# Shaping a nanobody against a DUF1499 domain

The target is a DUF1499 domain-containing protein from Planctomycetia, or possibly one domain of it.

Target sequence: MNTLLASCPDKPNCVSSQATRAEQAMPPLHFSGDHPQALEAVVTLLSSMPRVKLVERQANSLHFTFTSLVLRFVDDVEFAIAPDTQLLHFRSASRLGYSDLGANRKRMTMLCEQLCQQGIFTLAPAPQTS

The binder is a nanobody, numbered sequentially along its chain rather than by an antibody scheme.

Starting sequence: QVQLQESGGGLVQAGGSLRLSCAASGTIFAVQAMGWYRQAPGKQREWVAGIDYDGETAYADFVKGRFTISRDNAKNTVFLQMNSLKPEDTAVYYCNRLGETAGDGAGPWGKGTQVTVSS

Folding the sequences together gives this model.
Amino acid sequence: MNTLLASCPDKPNCVSSQATRAEQAMPPLHFSGDHPQALEAVVTLLSSMPRVKLVERQANSLHFTFTSLVLRFVDDVEFAIAPDTQLLHFRSASRLGYSDLGANRKRMTMLCEQLCQQGIFTLAPAPQTS
Amino acid sequence: QVQLQESGGGLVQAGGSLRLSCAASGTIFAVQAMGWYRQAPGKQREWVAGIDYDGETAYADFVKGRFTISRDNAKNTVFLQMNSLKPEDTAVYYCNRLGETAGDGAGPWGKGTQVTVSS
């Protein structure tokens, strides 16, 4: 049984495809193919990145840590596929502090763009803000 | 395969400026952290500056304030603006992806670009 991702705390240092607040929300990715193929594409991309470690892999979820260059802050980046869906959900959050100066959103935006360029992912419709 | 091409070096008098460029291919540049390194004759290669995929920068103590690292993801290029150059900055300059720490380059290494600062 796959667990949905934790909600964002009431801080500006978290983004999630399941968040409802505009400052935390990002659209999930839609993918073609099976769940293992989608997860493997994520592992392949992120394993090529500096200071990224895969800390846990389950049947339909992944958990990575990212460590910042200067101050070595650790951010948690998690992916999950809900049962019976073709949606890749994600959450990117800092472990410490209050503001990340947009780092989590920048990272996830860049990662989503790179995943979409690989051909099996596309942006899902964004949540309504009005 | 990752390929790196450094350029922009040359001969300059002390106090002068140079701007180095590094074109990268064979990797997804937008997700990489990039750095500049240098190696003077008879010395080990040392880290000079780094820039993360999101633009966060870091500098070695000996060059802080004189050099500025930047990147252009659309051109897969990283730059090093070097001002107030000193003869001790004479070295071959290399770019690379940062490894686990800023001081570690991921390899492979390019040919580098020679910077020579005369007194």
């Amino acid at each position: 049984m796959n667990t949905l991702l934790a909600s964002c705390p009431d801080k500006p240092n978290c983004v999630s495809s399941q968040a409802t607040r505009a400052e935390q929300a990002m659209p999930p990715l839609h993918f073609s193919g099976d769940h293992p193929q989608a997860l493997e594409a994520v592992v392949t991309l992120l394993s090529s990145m500096p200071r990224v470690k895969l800390v846990e892999r389950q049947a339909n979820s992944l958990h990575f840590t990212f460590t910042s260059l200067v101050l070595r802050f650790v951010d948690d980046v998690e992916f999950a596929i809900a049962p019976d869906t073709q949606l890749l959900h994600f959450r990117s959050a800092s472990r410490l502090g209050y503001s990340d100066l947009g780092a989590n959103r920048k990272r996830m935006t860049m990662l989503c763009e790179q995943l979409c360029q690989q051909g099996i992912f596309t942006l899902a419709p964004a949540p309504q803000t009005s | 395969q990752v390929q790196l091409q450094e350029s922009g070096g040359g001969l300059v008098q002390a106090g002068g400026s140079l701007r180095l460029s590094c074109a990268a291919s064979g990797t997804i540049f937008a997700v990489q952290a990039m750095g500049w390194y240098r190696q003077a004759p008879g010395k080990q290669r040392e880290w000079v500056a780094g820039i993360d995929y999101d633009g966060e920068t870091a500098y070695a103590d000996f060059v802080k304030g004189r050099f500025t690292i930047s990147r252009d993801n659309a051109k897969n290029t990283v730059f090093l603006q070097m001002n107030s150059l000193k003869p001790e900055d004479t070295a071959v300059y290399y770019c690379n992806r940062l490894g686990e720490t800023a001081g570690d380059g991921a390899g492979p290494w390019g040919k580098g670009t020679q910077v020579t600062v005369s007194s």

The target's site combines helical residues (L45, S48, K106, R107, M110, Q114), strand residues (F66, R72) and loops carrying M49, P50, R51, L69 and V70. It thus mixes nonpolar side chains with positive charges. All structures and binding effects here come from computational prediction, not from measurement.

## 1. A30->W + Y53->D

Binder A30, in CDR1, grazes target M110 and Q114. Binder Y53, in CDR2, lies against target M49, F66, R107 and M110 and hydrogen-bonds to R107. The calculation strongly disfavors this candidate and finds no reliable pose. Losing the aromatic ring or crowding in a tryptophan could each be responsible.

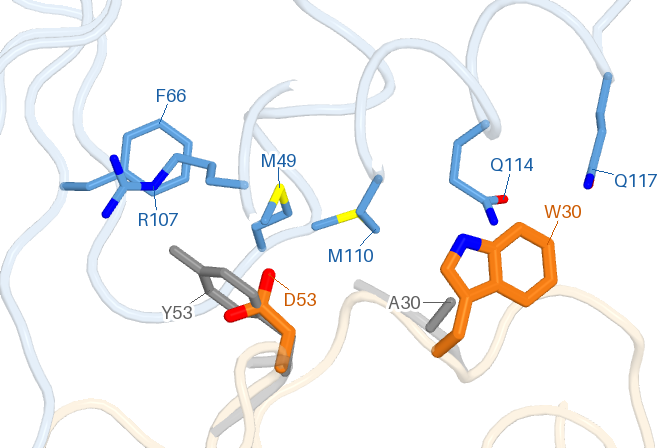
A30->W + Y53->D overlaid on the earlier pose near target M49, F66, R107 and M110, with old side chains gray, new ones orange and target residues blue. Dashes in these pictures mark polar contacts in a single prediction; a bond that most other predictions lack is treated as absent in the text.

## 2. Q32->F

Binder Q32, in CDR1, hydrogen-bonds to the backbone of target S48. The mutation is predicted to impair binding severely, leaving the nanobody's placement uncertain. A phenyl ring cannot make that bond and, in this setting, apparently offers too little in return.

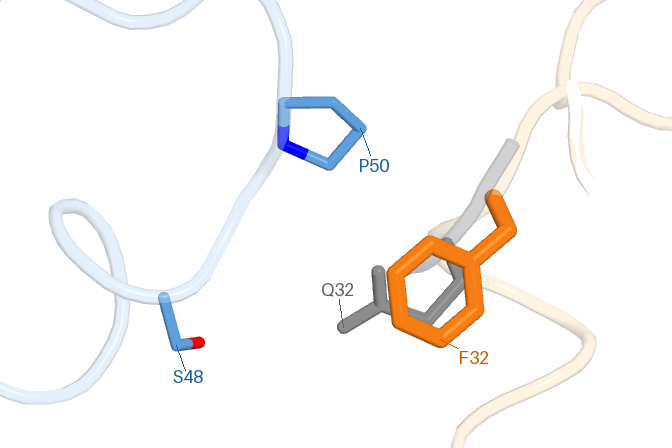
Q32->F beside target S48 and P50.

## 3. G50->V

Binder G50, in CDR2, has no persistent contact with the target. The candidate is expected to be a much weaker binder, and no convincing complex emerges. The contacts do not explain this, though a branched side chain might displace neighboring binder residues.

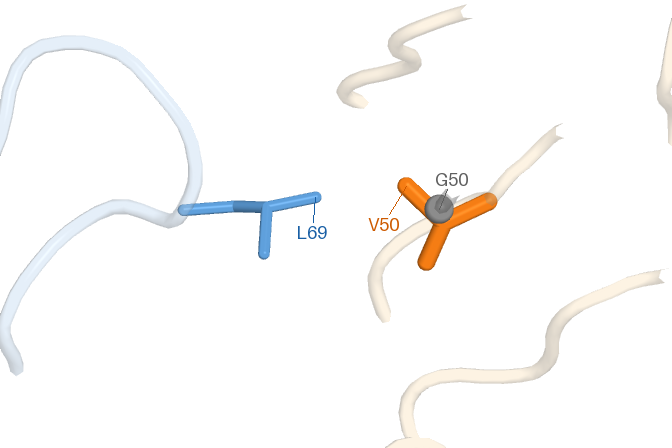
G50->V near target L69.

## 4. V31->L

Binder V31, in CDR1, touches target M49 and M110. This candidate is favored by the calculation and becomes the running best. Leucine keeps both contacts and also reaches target L45, L111 and Q114, while binder Y53 gains target P50. The longer aliphatic chain probably fills the largely nonpolar space between the helices more completely.

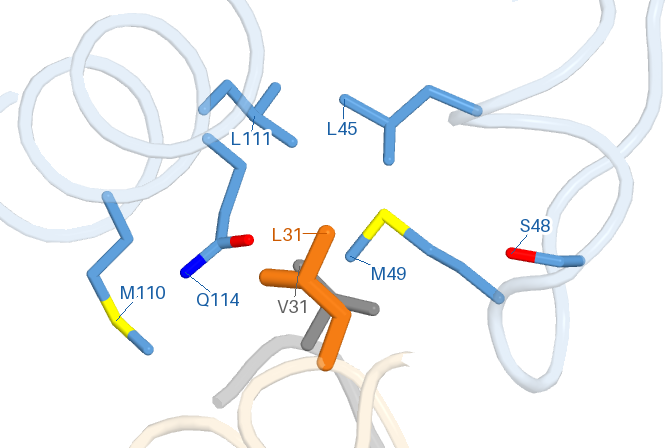
V31->L among target L45, M49, M110, L111 and Q114.

## 5. A102->V + G105->A

In the running best, neither of these binder CDR3 residues touches the target consistently. The pair is predicted to improve binding, and both mutations are carried forward. V102 now rests against target L69, while A105 stays clear of the interface. Binder E100 gains a backbone hydrogen bond to target R72, and binder E56 stops packing against target L69. Added nonpolar contact or a stiffer loop may help, but the two effects cannot be separated.

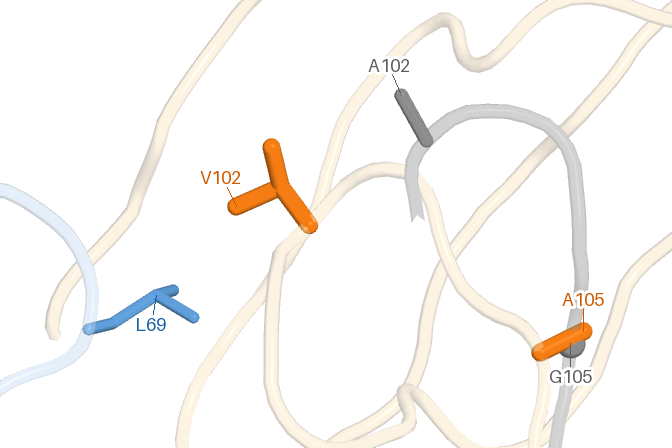
A102->V + G105->A near target L69, with the old binder overlaid on the new pose.

## 6. L31->Y + D52->Q

Binder L31 contacts target L45, M49, L111 and Q114. Binder D52, in CDR2, forms a salt bridge with target R51 and touches target L69. A much weaker binder is expected, with no dependable pose. Glutamine gives up the charge pairing and tyrosine may be too bulky between the helices, so either could be at fault.

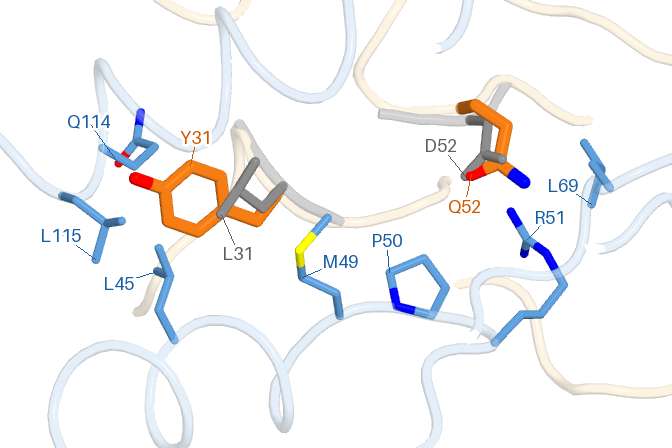
L31->Y + D52->Q overlaid on the earlier pose near target L45, M49, R51 and L69.

## 7. L31->F + Y53->Q

Binder L31 has the same helical contacts, and binder Y53 meets target M49, P50, F66, R107 and M110. The calculation heavily disfavors the combination and cannot place it with confidence. Both aromatics tried at position 31 come with a second mutation, so the loss of the Y53 ring may be explanation enough here.

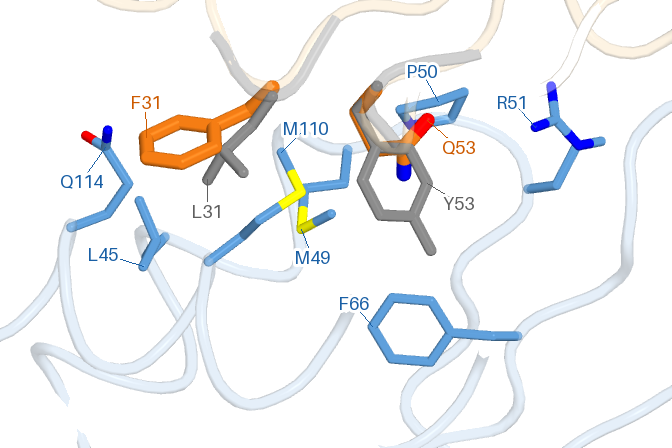
L31->F + Y53->Q overlaid on the earlier pose near target L45, M49, F66 and M110.

## 8. Q32->F + A106->L

Binder Q32 still bonds to the backbone of target S48, while binder A106, in CDR3, makes no lasting contact. This candidate is expected to be a stronger binder and takes over as the running best.

F32 settles against target P50, which L106 just brushes. Binder I28 gains target Q114, binder A30 gains target M110, and binder Y53 recovers its hydrogen bond to target R107. Meanwhile, binder L31 loses target L111 and Q114, and binder A33 loses target P50. Aromatic rings pair well with proline, yet Q32->F alone was strongly disfavored in candidate 2. The difference presumably lies in L106, the mutations retained since then, or both.

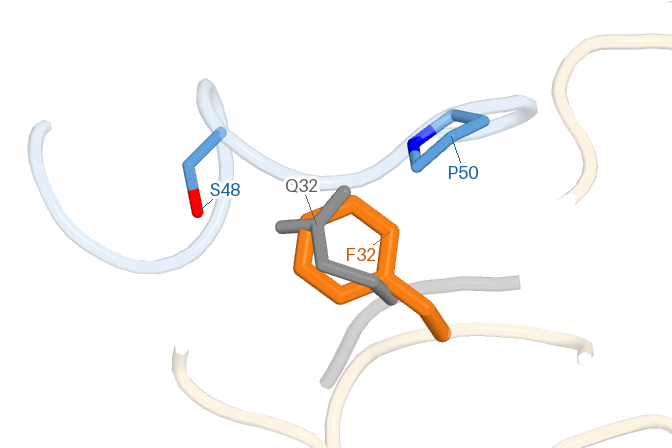
Q32->F beside target S48 and P50.

## 9. D54->R

Binder D54, in CDR2, lies against target K106. Reversing its charge is predicted to impair binding greatly, and no pose is well supported. Arginine is probably repelled by target K106 and R107, whereas aspartate complements them.

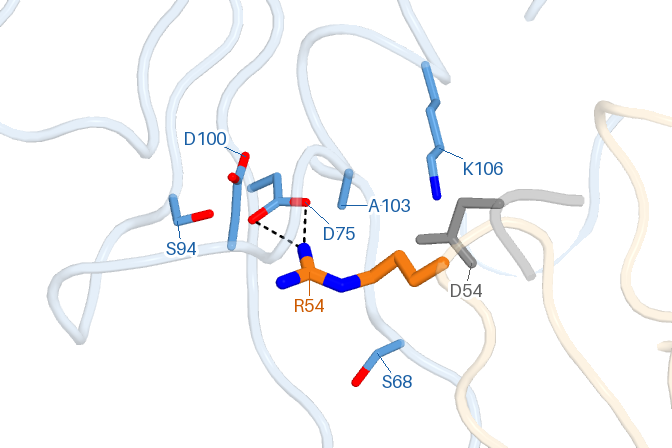
D54->R near target D75, D100, A103 and K106.

## 10. Y53->W

Binder Y53 contacts target M49, F66, R107 and M110, with a hydrogen bond to R107. The calculation disfavors tryptophan by a wide margin. Of those partners it keeps only M110, which binder A30 loses. The larger indole seems unable to sit where tyrosine does, suggesting that aromatic character alone is insufficient.

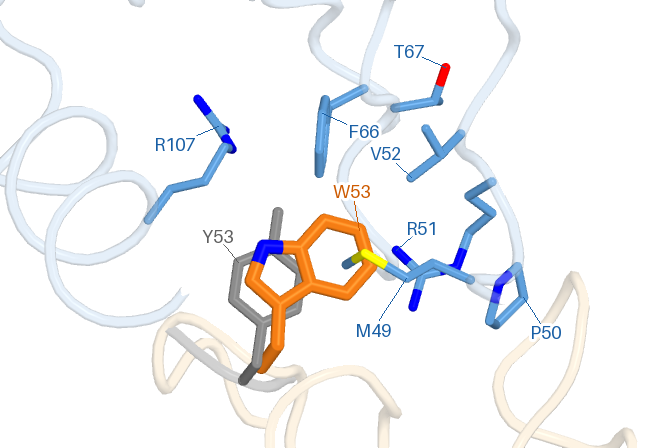
Y53->W near target M49, F66 and R107.

## 11. E56->R + G99->T

Binder E56, in CDR2, hydrogen-bonds to the backbone of target L69 and touches target V70. Binder G99, in CDR3, makes a backbone hydrogen bond to target R51. Predicted binding falls sharply.

T99 keeps its backbone bond. R56 instead contacts target F73 and A103 and forms a salt bridge with target D75, but approaches the like-charged target R107. Binder D54 likewise ends up near target D75, and binder Y53 swaps its bond to target R107 for one to the backbone of target P50. The new salt bridge probably cannot offset this rearrangement, though neither mutation is tested alone.

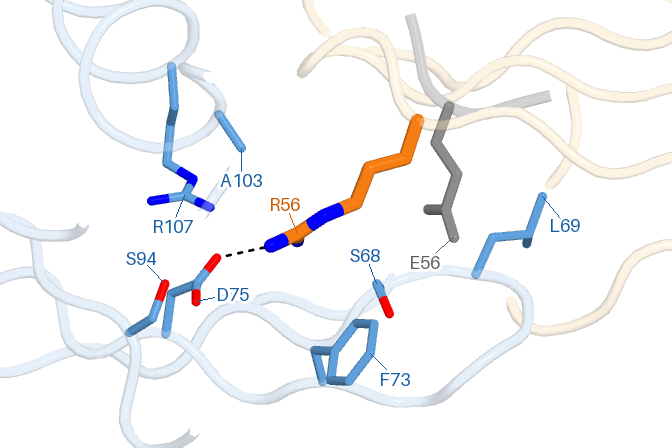
E56->R near target L69, F73, D75, A103 and R107.

## 12. A30->I + L106->F

Binder A30 touches target M110, and binder L106 skims target P50. This candidate is expected to bind far more weakly. I30 adds contact with target Q114, but F106 has no stable partner, and binder Y53 loses target M49 and F66. Extra bulk at either position may shift the nanobody enough to unseat the tyrosine.

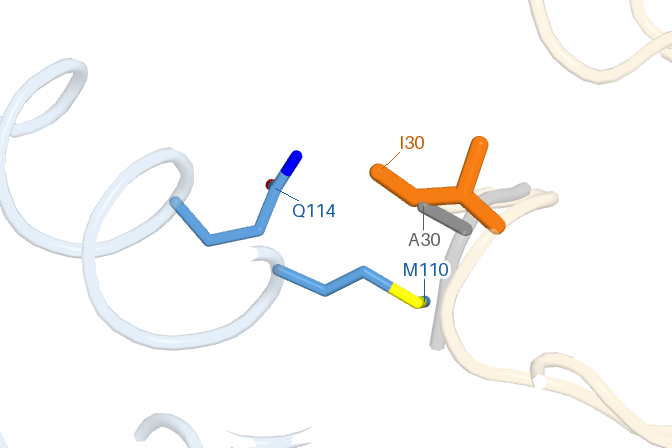
A30->I beside target M110 and Q114.

## 13. D52->G + E100->T

Binder D52 pairs with target R51 and touches target L69. Binder E100, in CDR3, holds target R72 through a salt bridge and a backbone hydrogen bond. The calculation strongly disfavors the candidate and yields no trustworthy arrangement. Removing both acidic partners of these arginines is a plausible cause, although their separate shares are unknown.

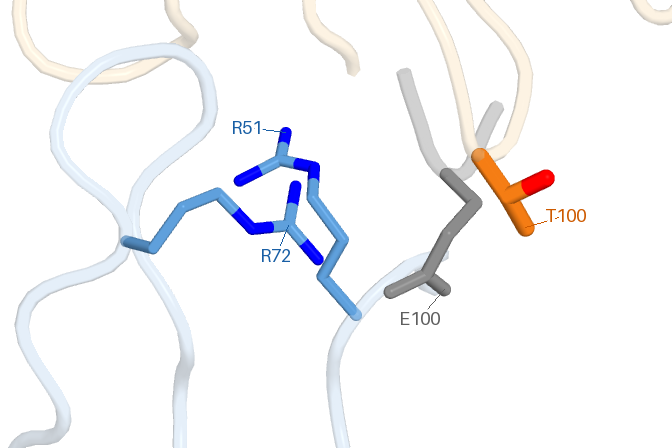
E100->T overlaid on the earlier pose near target R51 and R72.

## 14. A33->V + Y53->F

Binder A33, in CDR1, lightly contacts target R51 and L69, while binder Y53 retains its packing and its bond to target R107. Together the mutations are predicted to impair binding markedly, and the pose becomes uncertain. Phenylalanine lacks the hydrogen-bonding hydroxyl, but crowding by valine could matter just as much.

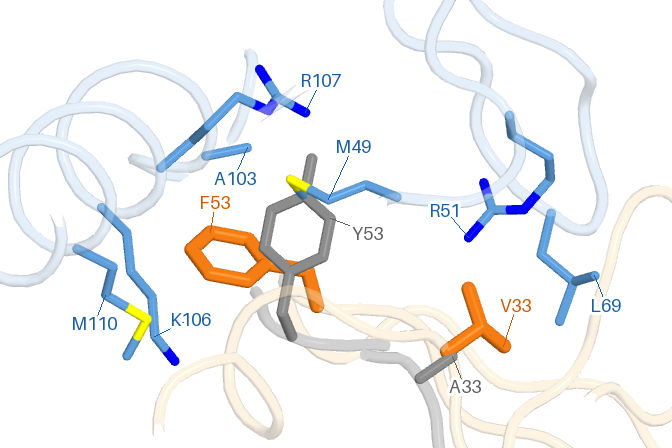
A33->V + Y53->F near target M49, R51, L69, R107 and M110.

## 15. F32->L + G99->K

Binder F32 rests on target P50, and the backbone of binder G99 bonds to target R51. The expected result is a much weaker binder. L32 makes no consistent contact, and K99 only grazes target P50 and R51. Binder D54 gains a backbone hydrogen bond to target K106, while binder A30 loses target M110. Lost ring packing and a positive charge beside target R51 may both contribute.

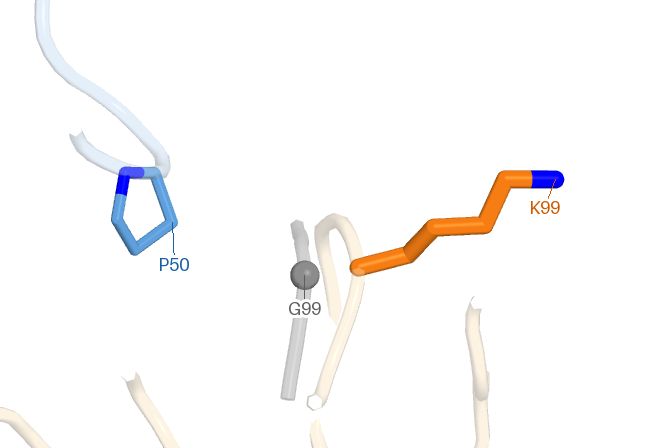
G99->K near target P50.

## The resulting design

Candidate 8 is the overall best, carrying V31->L + Q32->F + A102->V + G105->A + A106->L. It is predicted to bind far better than the starting design, with moderate confidence in its modelled interface.

Final sequence: QVQLQESGGGLVQAGGSLRLSCAASGTIFALFAMGWYRQAPGKQREWVAGIDYDGETAYADFVKGRFTISRDNAKNTVFLQMNSLKPEDTAVYYCNRLGETVGDALGPWGKGTQVTVSS

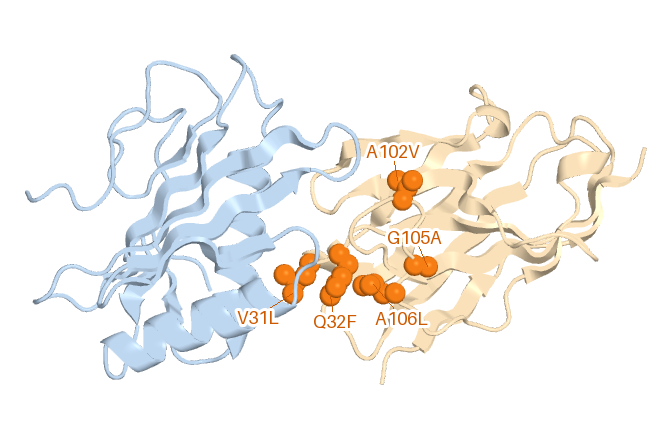
The final complex, with the target pale blue, the binder pale orange and side chains that differ from the start as orange spheres.

## What the target wants

The predictions favor well-fitted nonpolar contacts surrounded by acidic side chains. Binder position 53 suits tyrosine, which spans target M49, F66 and M110 and bonds to target R107. Every candidate replacing it is disfavored, although only tryptophan is tested alone. Leucine at binder position 31, facing target L45, M49 and M110, is the one gain traceable to a single mutation. Binder F32 against target P50 and binder V102 against target L69 are favored in combination with their accompanying mutations.

Among polar contacts, the calculations favor keeping binder D52 opposite target R51, binder E100 opposite target R72, binder D54 beside target K106, and binder E56 along the target's L69–V70 loop. They argue against arginine at binder position 54 and valine at 50. More tentatively, because the mutations come in pairs, they also discourage positive charges at binder positions 56 and 99, aromatics at 31, and added bulk at 30 and 33.